The target is an ACT domain-containing protein from Siphonobacter, possibly just one domain of it: MNQSILRIQVIGNASQKLVFNVLNAINRRKGNRVRQMDFAYRDKSQRGFLNVELHEPEHVLIRRISAVEGVVRVNSVAAF

The starting design is an antibody Fv, numbered sequentially along each chain: VH: EVKLEESGGGLVQPGGSMKLSCAASGFNLTNFFRDWVRQSPEKGLEWVAEILSKSFNYATNYAESVKGRFTISRDDSRSVVYLQMNNLKPEDTGIYYCTGKSFQYWGQGTTLTVSS VL: DIVLTQSPASLAVSLGQRATISCRASESYNDDEEIDINWFQQKAGQPPKFLIYANSRLRSGVPARFSGSGSGTDFSLIIHPVEEDDTAVYFCQQVGDDSMTFGGGTKLEIK

Backbone model:
């Protein structure tokens, strides 16, 4: 099975643990790898883009990220 | 503030069809996956179906027990999720909940009874 | 599908004491991969309420007397100290694959 790159936007609240918890959600599956990420704090929210090498079905990971406390949005994006 | 409200349940004969609706208000759920989960005394809680958001092409997944018989769909402009249920069986009897945002929001449920 | 077995099916606990509810998975995902366990509370006549995600992380607004633990295939929900408001049925759920299986439930009563 070819490795796929998942490109997502994540928007969440200003919690100090938000980015850490999103990365934890990604890394809970062996073989997942963050290839690139860019998070910024703006207007009491955090917004970020991630490119993730997947070793699980895409929707399983997206559900796990969406469950992270403070995550408000998870979207698939073409590029960032 | 967030409200999910299911409707469309009732009594139906085996082999029949029913369509459930779930209206959402108080929060925009268009960017999140939606699910149906059912509950019965015999089987407890049982995940039924999911439909992904627009950015994931509205892809769907189903429990094996309902594949080919049930169809989940959504209308984001009306903030509604549907469950079309065909060829109903007594085993499908239960309370049907709609959910959003990885099971964080639940409706009050609508009861489906499949009995002759 | 991963089968989740909860134990006990019911328990009665005195006010202020500790309640421990067990959830065991029939298999792990890939050799020792950690199972993703959610915990829900359901009071009579209500839908389930999300308590814990990722085995041990509390949802906002959930009292600190709730905690989750476990690894591998064995997981627990711990309530300490138990209060009157905790009378409910508790369910575990795994969300690490397409089946999203629930446990059979554990009824907690305060005696």
């Amino acid at each position: 099975m070819n490795q796929s790159i998942l490109r997502i936007q994540v928007i969440g609240n200003a919690s100090q643990k938000l980015v850490f918890n999103v990365l934890n959600a990604i890394n809970r599956r062996k073989g997942n790898r963050v290839r690139q990420m860019d998070f910024a704090y703006r207007d009491k929210s955090q917004r970020g883009f991630l490119n993730v090498e997947l070793h699980e079905p895409e929707h399983v990971l997206i559900r796990r990220i969406s469950a992270v406390e403070g995550v408000v949005r998870v979207n698939s994006v073409a590029a960032f | 503030e967030v409200k999910l409200e299911e409707s469309g349940g009732g009594l139906v004969q085996p082999g029949g069809s029913m369509k459930l609706s779930c209206a959402a208000s108080g929060f925009n759920l268009t960017n999140f996956f939606r699910d149906w989960v059912r509950q019965s005394p015999e089987k407890g809680l049982e995940w039924v179906a999911e439909i992904l958001s627009k950015s994931f092409n509205y892809a769907t997944n189903y429990a094996e027990s309902v594949k080919g018989r049930f169809t989940i769909s959504r209308d984001d402009s009306r903030s509604v999720v549907y469950l079309q249920m065909n060829n109903l069986k007594p085993e499908d009897t239960g309370i049907y909940y709609c959910t959003g945002k990885s099971f964080q929001y639940w409706g009050q449920g609508t009861t489906l009874t499949v009995s002759s | 599908d991963i089968v989740l077995t909860q134990s006990p099916a019911s328990l009665a606990v005195s006010l202020g004491q500790r309640a421990t509810i067990s959830c065991r998975a029939s298999e792990s995902y890939n050799d020792d991969e950690e199972i993703d366990i959610n915990w829900f509370q359901q009071k009579a006549g209500q839908p389930p309420k999300f308590l814990i995600y990722a085995n041990s992380r509390l949802r906002s607004g959930v009292p600190a007397r709730f905690s989750g633990s476990g690894s591998g295939t064995d997981f627990s929900l711990i309530i300490h100290p138990v209060e009157e408001d905790d009378t409910a049925v508790y369910f575990c759920q795994q969300v690490g694959d397409d089946s999203m299986t629930f446990g059979g439930g554990t009824k907690l009563e305060i005696k």

At the centre of the site, a target helix presents His59, Ile62, Arg63 and Ser66. The heavy chain covers this helix and the strand running from Val72 to Ser76. The light chain reaches the target's Glu69 and a basic patch of Arg28, Arg29 and Lys30. All structures and binding effects here are computed rather than measured.

## Light-chain Leu58Ile

Light-chain Leu58 only grazes target Glu69. Does Leu58Ile help or harm predicted binding?

Neither, really. Isoleucine makes no lasting contact, so there is probably little at stake. The starting sequence remains our working design.

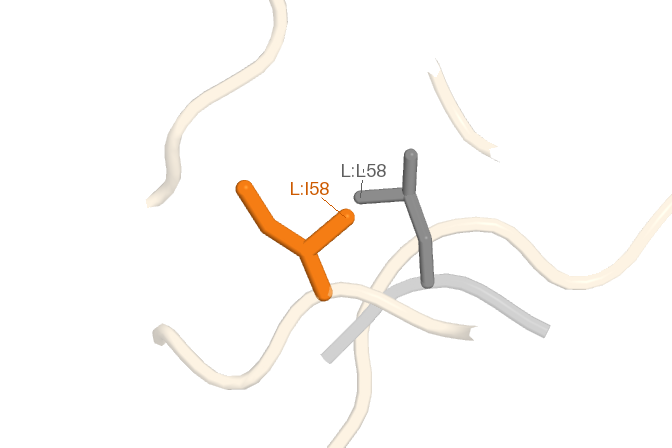
Light-chain Leu58Ile is shown with the old side chain gray and the new one orange; target residues, blue elsewhere, are too distant to appear. Here and below, any dashes link polar atoms that lie close in one sampled model; the text goes by what most predictions agree on, which may be fewer bonds.

## Light-chain Glu34Leu

Light-chain Glu34 forms a salt bridge with target Arg28. Is modelled binding worse or better with Glu34Leu?

It is about the same, and we keep glutamate. Leucine rests against Arg28, and this packing, along with shifts in heavy-chain contacts, may offset the lost charge pair.

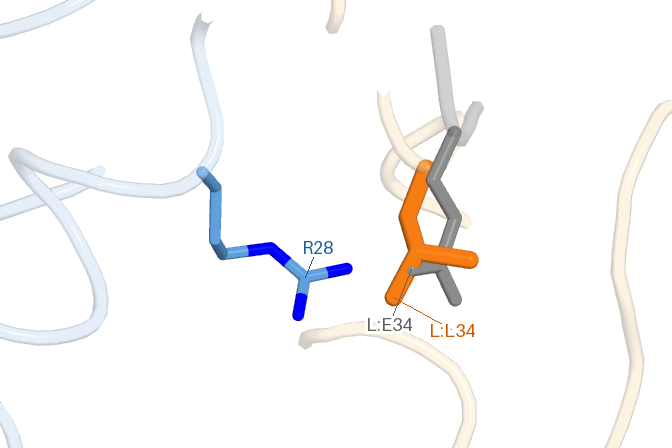
Light-chain Glu34Leu is shown beside target Arg28.

## Light-chain Tyr29Arg

Light-chain Tyr29 lies against target Arg29. Should the Tyr29Arg variant bind worse than the working design?

No, it is predicted to bind about equally. Two positive charges now sit close together, but flexible, water-exposed arginines may tolerate that. Tyrosine stays.

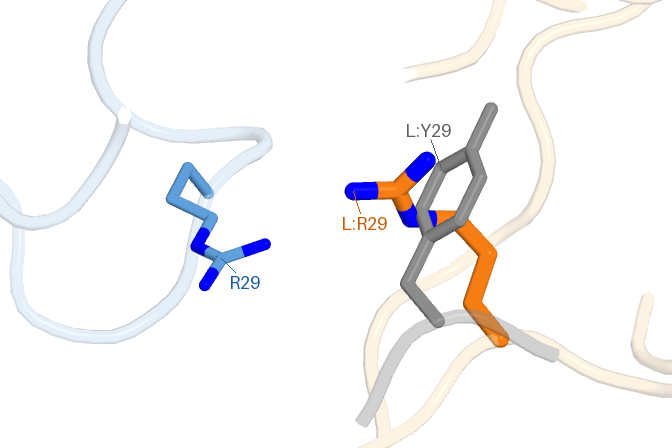
Light-chain Tyr29Arg is shown beside target Arg29.

## Light-chain Tyr29Phe

Now remove only the hydroxyl from that tyrosine next to target Arg29. Does light-chain Tyr29Phe still hold on as well?

Yes, about as well in the model. Phenylalanine has no persistent contact, which suggests that the original packing contributes little. Again we keep tyrosine.

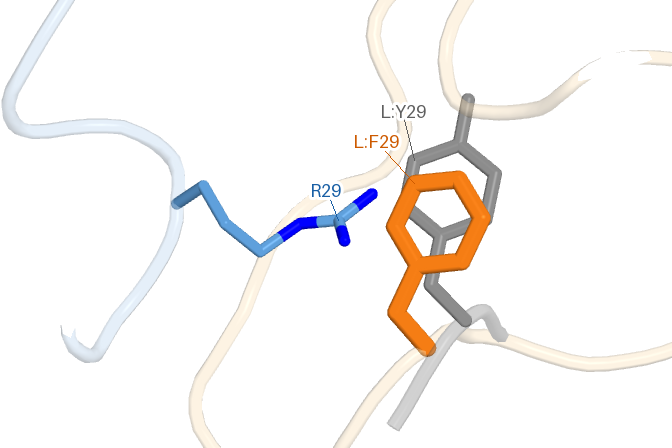
Light-chain Tyr29Phe is shown with target Arg29.

## Heavy-chain Asn31Asp + Phe56Val, light-chain Leu58Asn

Heavy-chain Asn31 touches target Arg73, and heavy-chain Phe56 spans target Glu58, Ile62, Asn75 and Ser76. Light-chain Leu58 brushes target Glu69. What happens when all three change?

Predicted binding decreases, and we drop the variant. Asp31 gains a salt bridge to Arg73, but Val56 reaches only Glu58 and Asn58 has no stable partner. Losing the broad aromatic ring is a plausible cause, though it is not tested alone.

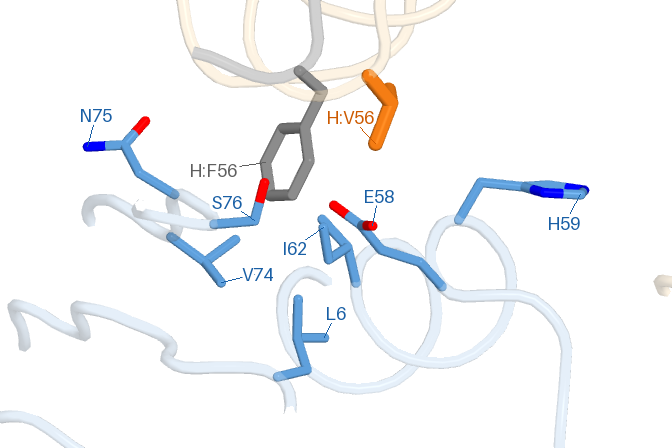
Heavy-chain Phe56Val is shown among target residues including Glu58, Ile62, Asn75 and Ser76.

## Light-chain Asp32Gly + Ile35Leu

Light-chain Asp32 has no lasting target contact, and Ile35 in the same loop just reaches target Arg28. Would Asp32Gly + Ile35Leu bind more weakly or more strongly?

More strongly, the model predicts, and this becomes the working design. Gly32 makes no contact either, but the Leu35 backbone hydrogen-bonds to Arg28. Glycine's flexibility and leucine's different branching may let the loop settle better, although we cannot divide the credit.

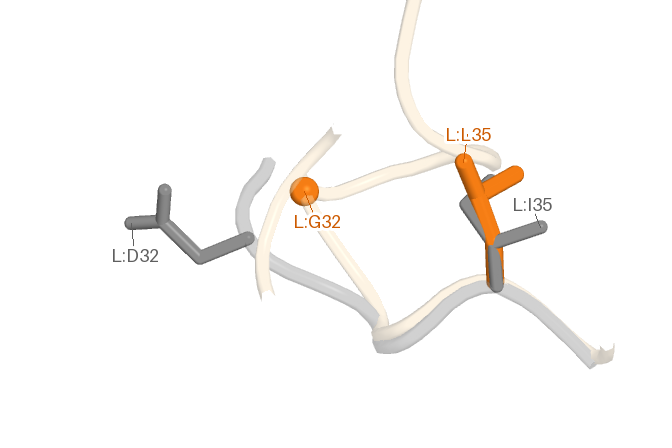
Light-chain Asp32Gly + Ile35Leu is shown with no target residue near enough to draw.

## Heavy-chain Phe33Ile + Ser55Met, light-chain Arg57Phe

Heavy-chain Phe33 covers target His59, Ile62 and Arg63. Heavy-chain Ser55 touches target Asn75 and Ser76, hydrogen-bonding to the latter's backbone, while light-chain Arg57 bonds to target Asn21. Do these three mutations help or harm?

They harm predicted binding greatly, so none is kept. Ile33 retains only Arg63, Met55 keeps the packing without the hydrogen bond, and Phe57 trades its bond for contact with target Asn24. Reduced helix coverage and the lost polar bonds could both contribute.

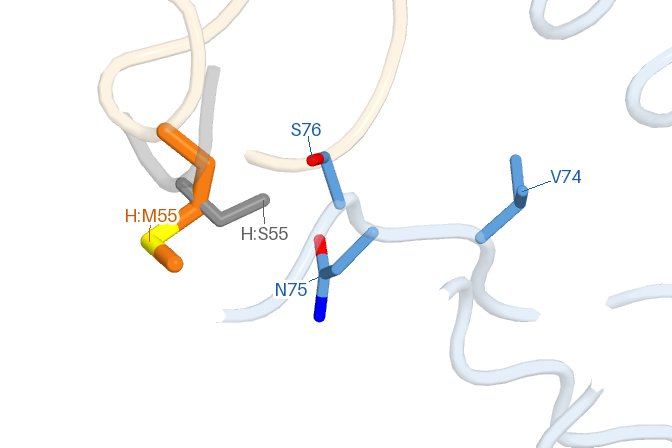
Heavy-chain Ser55Met is shown with target Val74, Asn75 and Ser76.

## Heavy-chain Ser55Arg

Return to heavy-chain Ser55, beside target Asn75 and bonded to the Ser76 backbone. Is binding worse or better with Ser55Arg alone?

It is predicted to be better, and we carry it forward. Arginine keeps the backbone bond, adds one to the Ser76 side chain and forms a salt bridge with target Glu58. Its length and charge probably let it link strand to helix, outweighing losses elsewhere, such as the salt bridge from heavy-chain Asp35 to target Arg63.

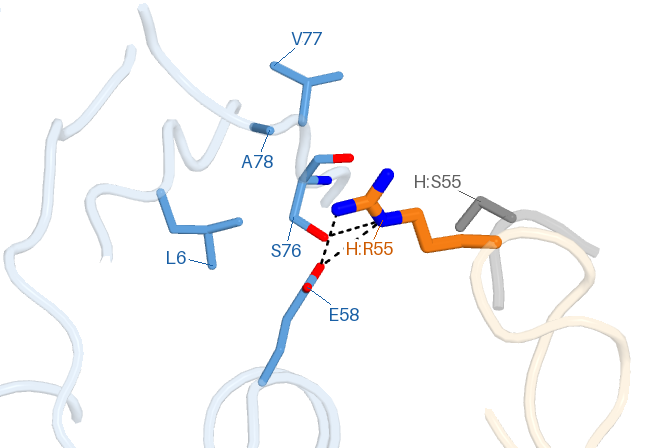
Heavy-chain Ser55Arg is shown near target Glu58, Ser76 and Val77, with the old binder overlaid on the new pose.

## Heavy-chain Thr30Ser + Asn31Trp, light-chain Asp97Glu

Heavy-chain Thr30 has no regular partner, and heavy-chain Asn31 now hydrogen-bonds to target Asn75. The backbone of light-chain Asp97 bonds to target Arg63. Should changing all three weaken binding?

No, the variant is expected to bind better, and it becomes the working design. Ser30 stays out of contact, while Trp31 lies across target Arg73 and Asn75. Glu97 touches target Pro57 and Val60, and its backbone bonds to His59 and Arg63. The broad indole and the longer glutamate may each add useful surface, but neither is isolated.

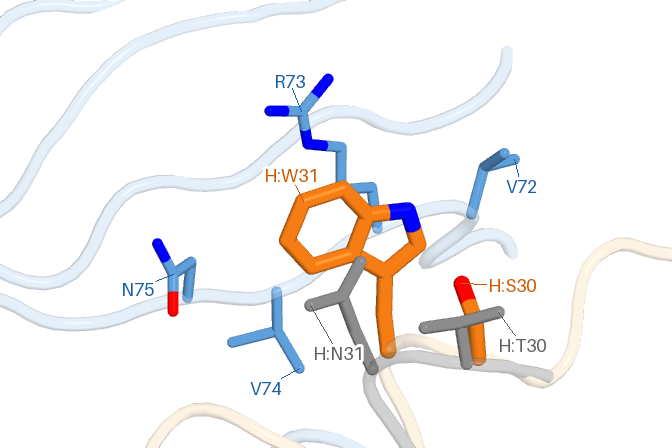
Heavy-chain Thr30Ser + Asn31Trp is shown beside target Val72 through Asn75.

## Light-chain Glu33Tyr

Light-chain Glu33 touches target Arg29 and Lys30 and hydrogen-bonds to the Lys30 backbone. Does the Glu33Tyr variant hold on as well as before?

Yes, computed binding is about level, and we keep glutamate. Tyrosine contacts only Arg29, so the link to Lys30 appears dispensable.

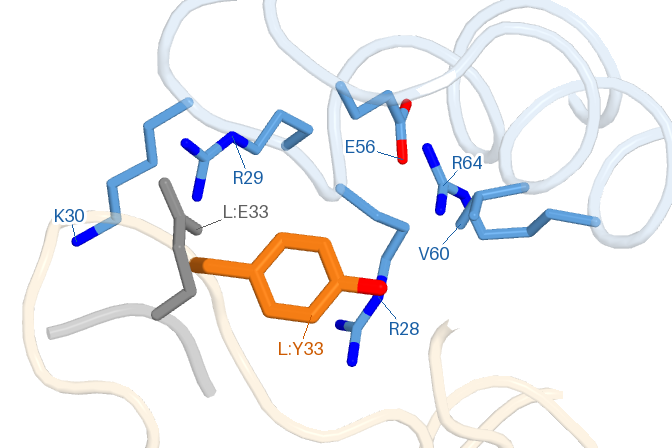
Light-chain Glu33Tyr is shown with target residues including Arg28, Arg29 and Lys30.

## Light-chain Asp36Val + Arg59Pro

Light-chain Asp36 forms a salt bridge with target Arg28. Light-chain Arg59 bonds to the backbone of target Ala67 and leans on Glu69. What happens with Asp36Val + Arg59Pro?

Predicted binding falls sharply, and we discard the pair. Neither new residue keeps a target contact, and the antibody shifts its position. Valine cannot pair with a charge and proline may distort its loop, so either could be responsible.

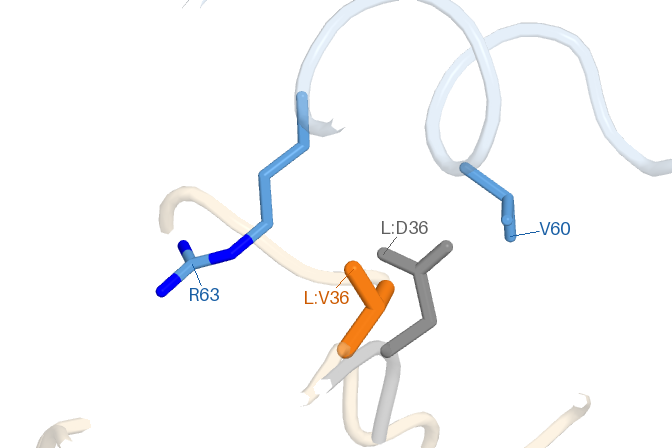
Light-chain Asp36Val is shown with target Val60 and Arg63, with the old binder overlaid on the new pose.

## Heavy-chain Phe32Met + Phe33Trp

Heavy-chain Phe32 nestles against target Ser66 and Val71 through Val74, while its neighbour Phe33 covers target His59, Ile62 and Arg63. Would Phe32Met + Phe33Trp make binding weaker or stronger?

Much weaker, by prediction, so both phenylalanines stay. Met32 loses its hold on the target, and Trp33 misses His59. Both replacements are hydrophobic, which suggests that shape matters here as well as greasiness.

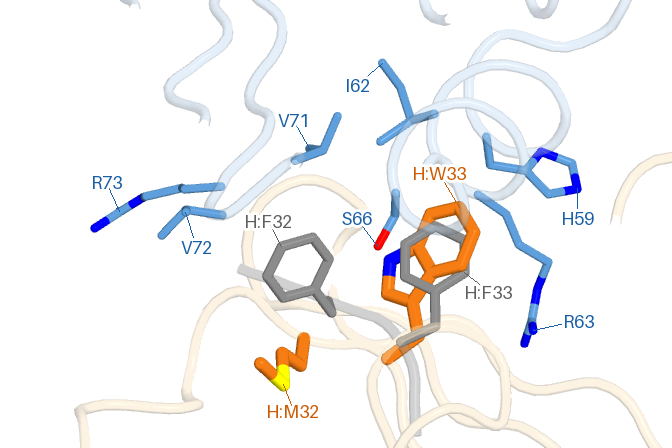
Heavy-chain Phe32Met + Phe33Trp is shown with target residues including His59, Ile62, Arg63, Ser66 and Val72.

## Heavy-chain Trp31Asp + Phe32His

Heavy-chain Trp31 covers target Arg73 and Asn75, and heavy-chain Phe32 sits between helix and strand. Does Trp31Asp + Phe32His help or harm?

It harms modelled binding and is not kept. Asp31 forms a salt bridge with Arg73, and His32 bonds to the backbone of target Val72. These polar links apparently fail to repay the lost aromatic packing, perhaps because polar groups must shed water to form them.

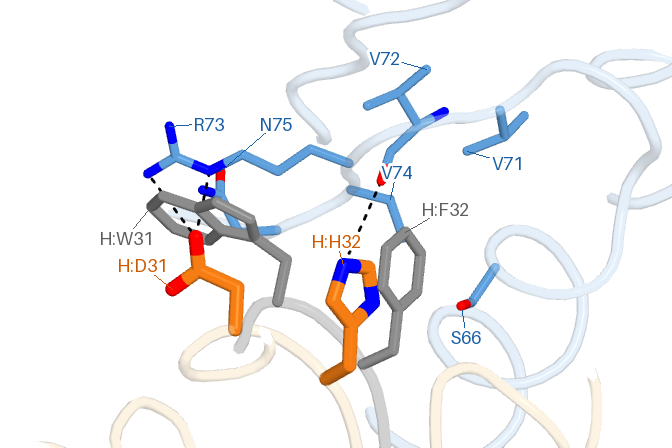
Heavy-chain Trp31Asp + Phe32His is shown with target Ser66 and Val71 through Asn75.

## Heavy-chain Phe27Lys, light-chain Leu35Pro

Heavy-chain Phe27 rests on target Val72, and the light-chain Leu35 backbone bonds to target Arg28. Should Phe27Lys + Leu35Pro bind worse than the working design?

Yes, far worse in the prediction, and we set it aside. Pro35 preserves the backbone bond, but Lys27 leaves the target and heavy-chain Trp31 loses its strand contacts. Phe27 may support its whole loop, though a cost from proline cannot be excluded.

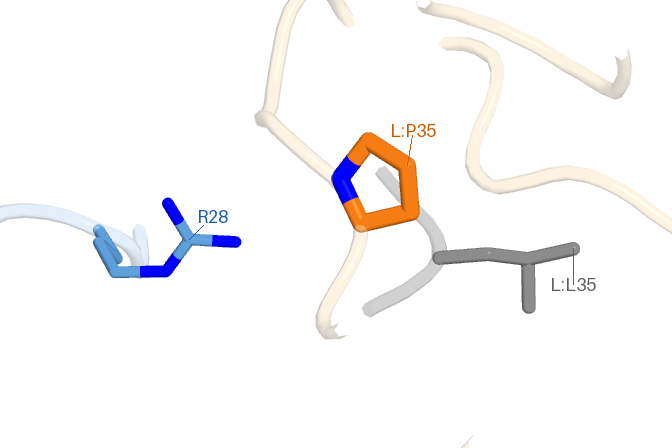
Light-chain Leu35Pro is shown beside target Arg28.

## Light-chain Ser60Gln

Light-chain Ser60 touches target Glu69 and bonds to it through its own backbone. What happens to binding with Ser60Gln?

Predicted binding stays put, and serine remains. Glutamine makes the same contacts, probably because a backbone bond asks little of the side chain.

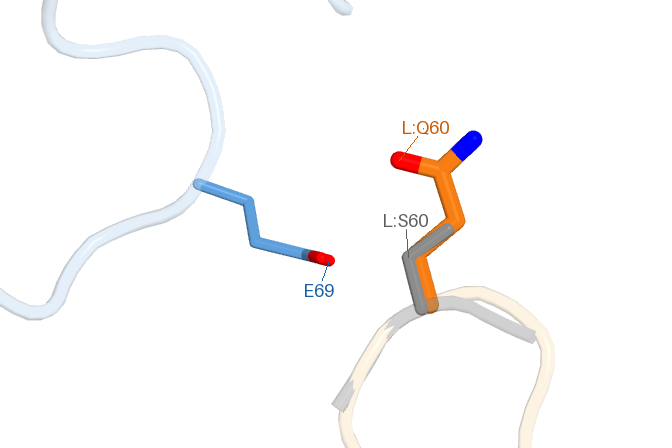
Light-chain Ser60Gln is shown beside target Glu69.

## Heavy-chain Phe33Tyr, light-chain Arg59Gly

Heavy-chain Phe33 lies on target His59, Ile62 and Arg63, while light-chain Arg59 engages target Ala67 and Glu69. Would Phe33Tyr + Arg59Gly leave the hold on the target intact?

Yes, predicted binding is roughly equal, and the working design stands. Tyr33 preserves the packing and adds a bond to the His59 backbone, while Gly59 loses contact. Either the arginine matters little or gains elsewhere compensate. Its loss alone therefore seems unlikely to explain the earlier Asp36Val + Arg59Pro result.

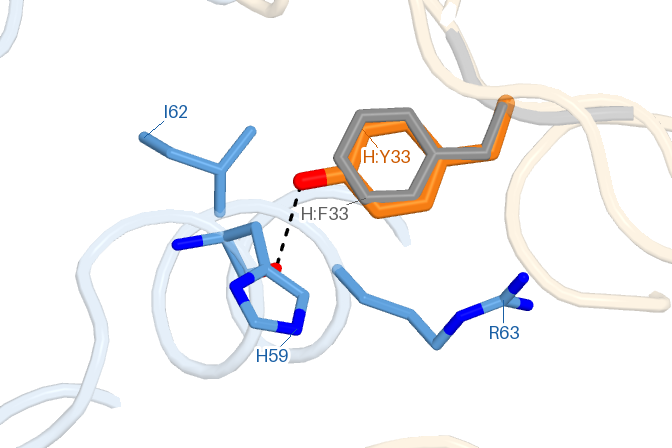
Heavy-chain Phe33Tyr is shown with target His59, Ile62 and Arg63.

## The resulting design

The best design carries heavy-chain Thr30Ser + Asn31Trp + Ser55Arg and light-chain Asp32Gly + Ile35Leu + Asp97Glu. It is predicted to bind far better than the start, and its sequence is: VH: EVKLEESGGGLVQPGGSMKLSCAASGFNLSWFFRDWVRQSPEKGLEWVAEILSKRFNYATNYAESVKGRFTISRDDSRSVVYLQMNNLKPEDTGIYYCTGKSFQYWGQGTTLTVSS VL: DIVLTQSPASLAVSLGQRATISCRASESYNDGEELDINWFQQKAGQPPKFLIYANSRLRSGVPARFSGSGSGTDFSLIIHPVEEDDTAVYFCQQVGEDSMTFGGGTKLEIK

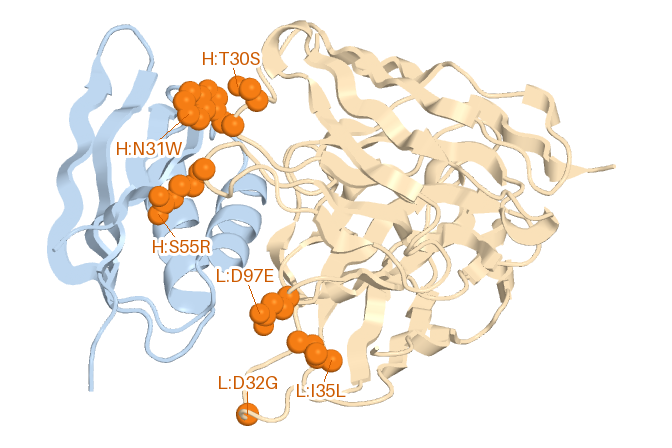
The final complex is shown with the target pale blue, the binder pale orange and the mutated side chains as orange spheres.

So what does this target want? The predictions favor an aromatic heavy-chain surface across its helix and strand: Phe27, Trp31, Phe32, Phe56, and phenylalanine or perhaps tyrosine at 33. That evidence comes from combined mutations. The clearest single gain is heavy-chain Arg55, a long, positive hydrogen-bond donor that reaches both target Glu58 and Ser76.

The favored design also meets target Arg63 with heavy-chain Glu50, which is never varied, and target Arg28 with light-chain Asp36. Light-chain Leu35 and Glu97 add backbone bonds to Arg28 and Arg63 respectively. Light-chain positions 29, 33, 34, 58 and 60 tolerate the single mutations tried, without predicted gain.

The predictions argue against trading the heavy-chain rings for smaller, flexible or charged side chains, even when a new salt bridge appears. They also suggest caution about removing the acid at light-chain 36 or putting proline into the light-chain contact loops.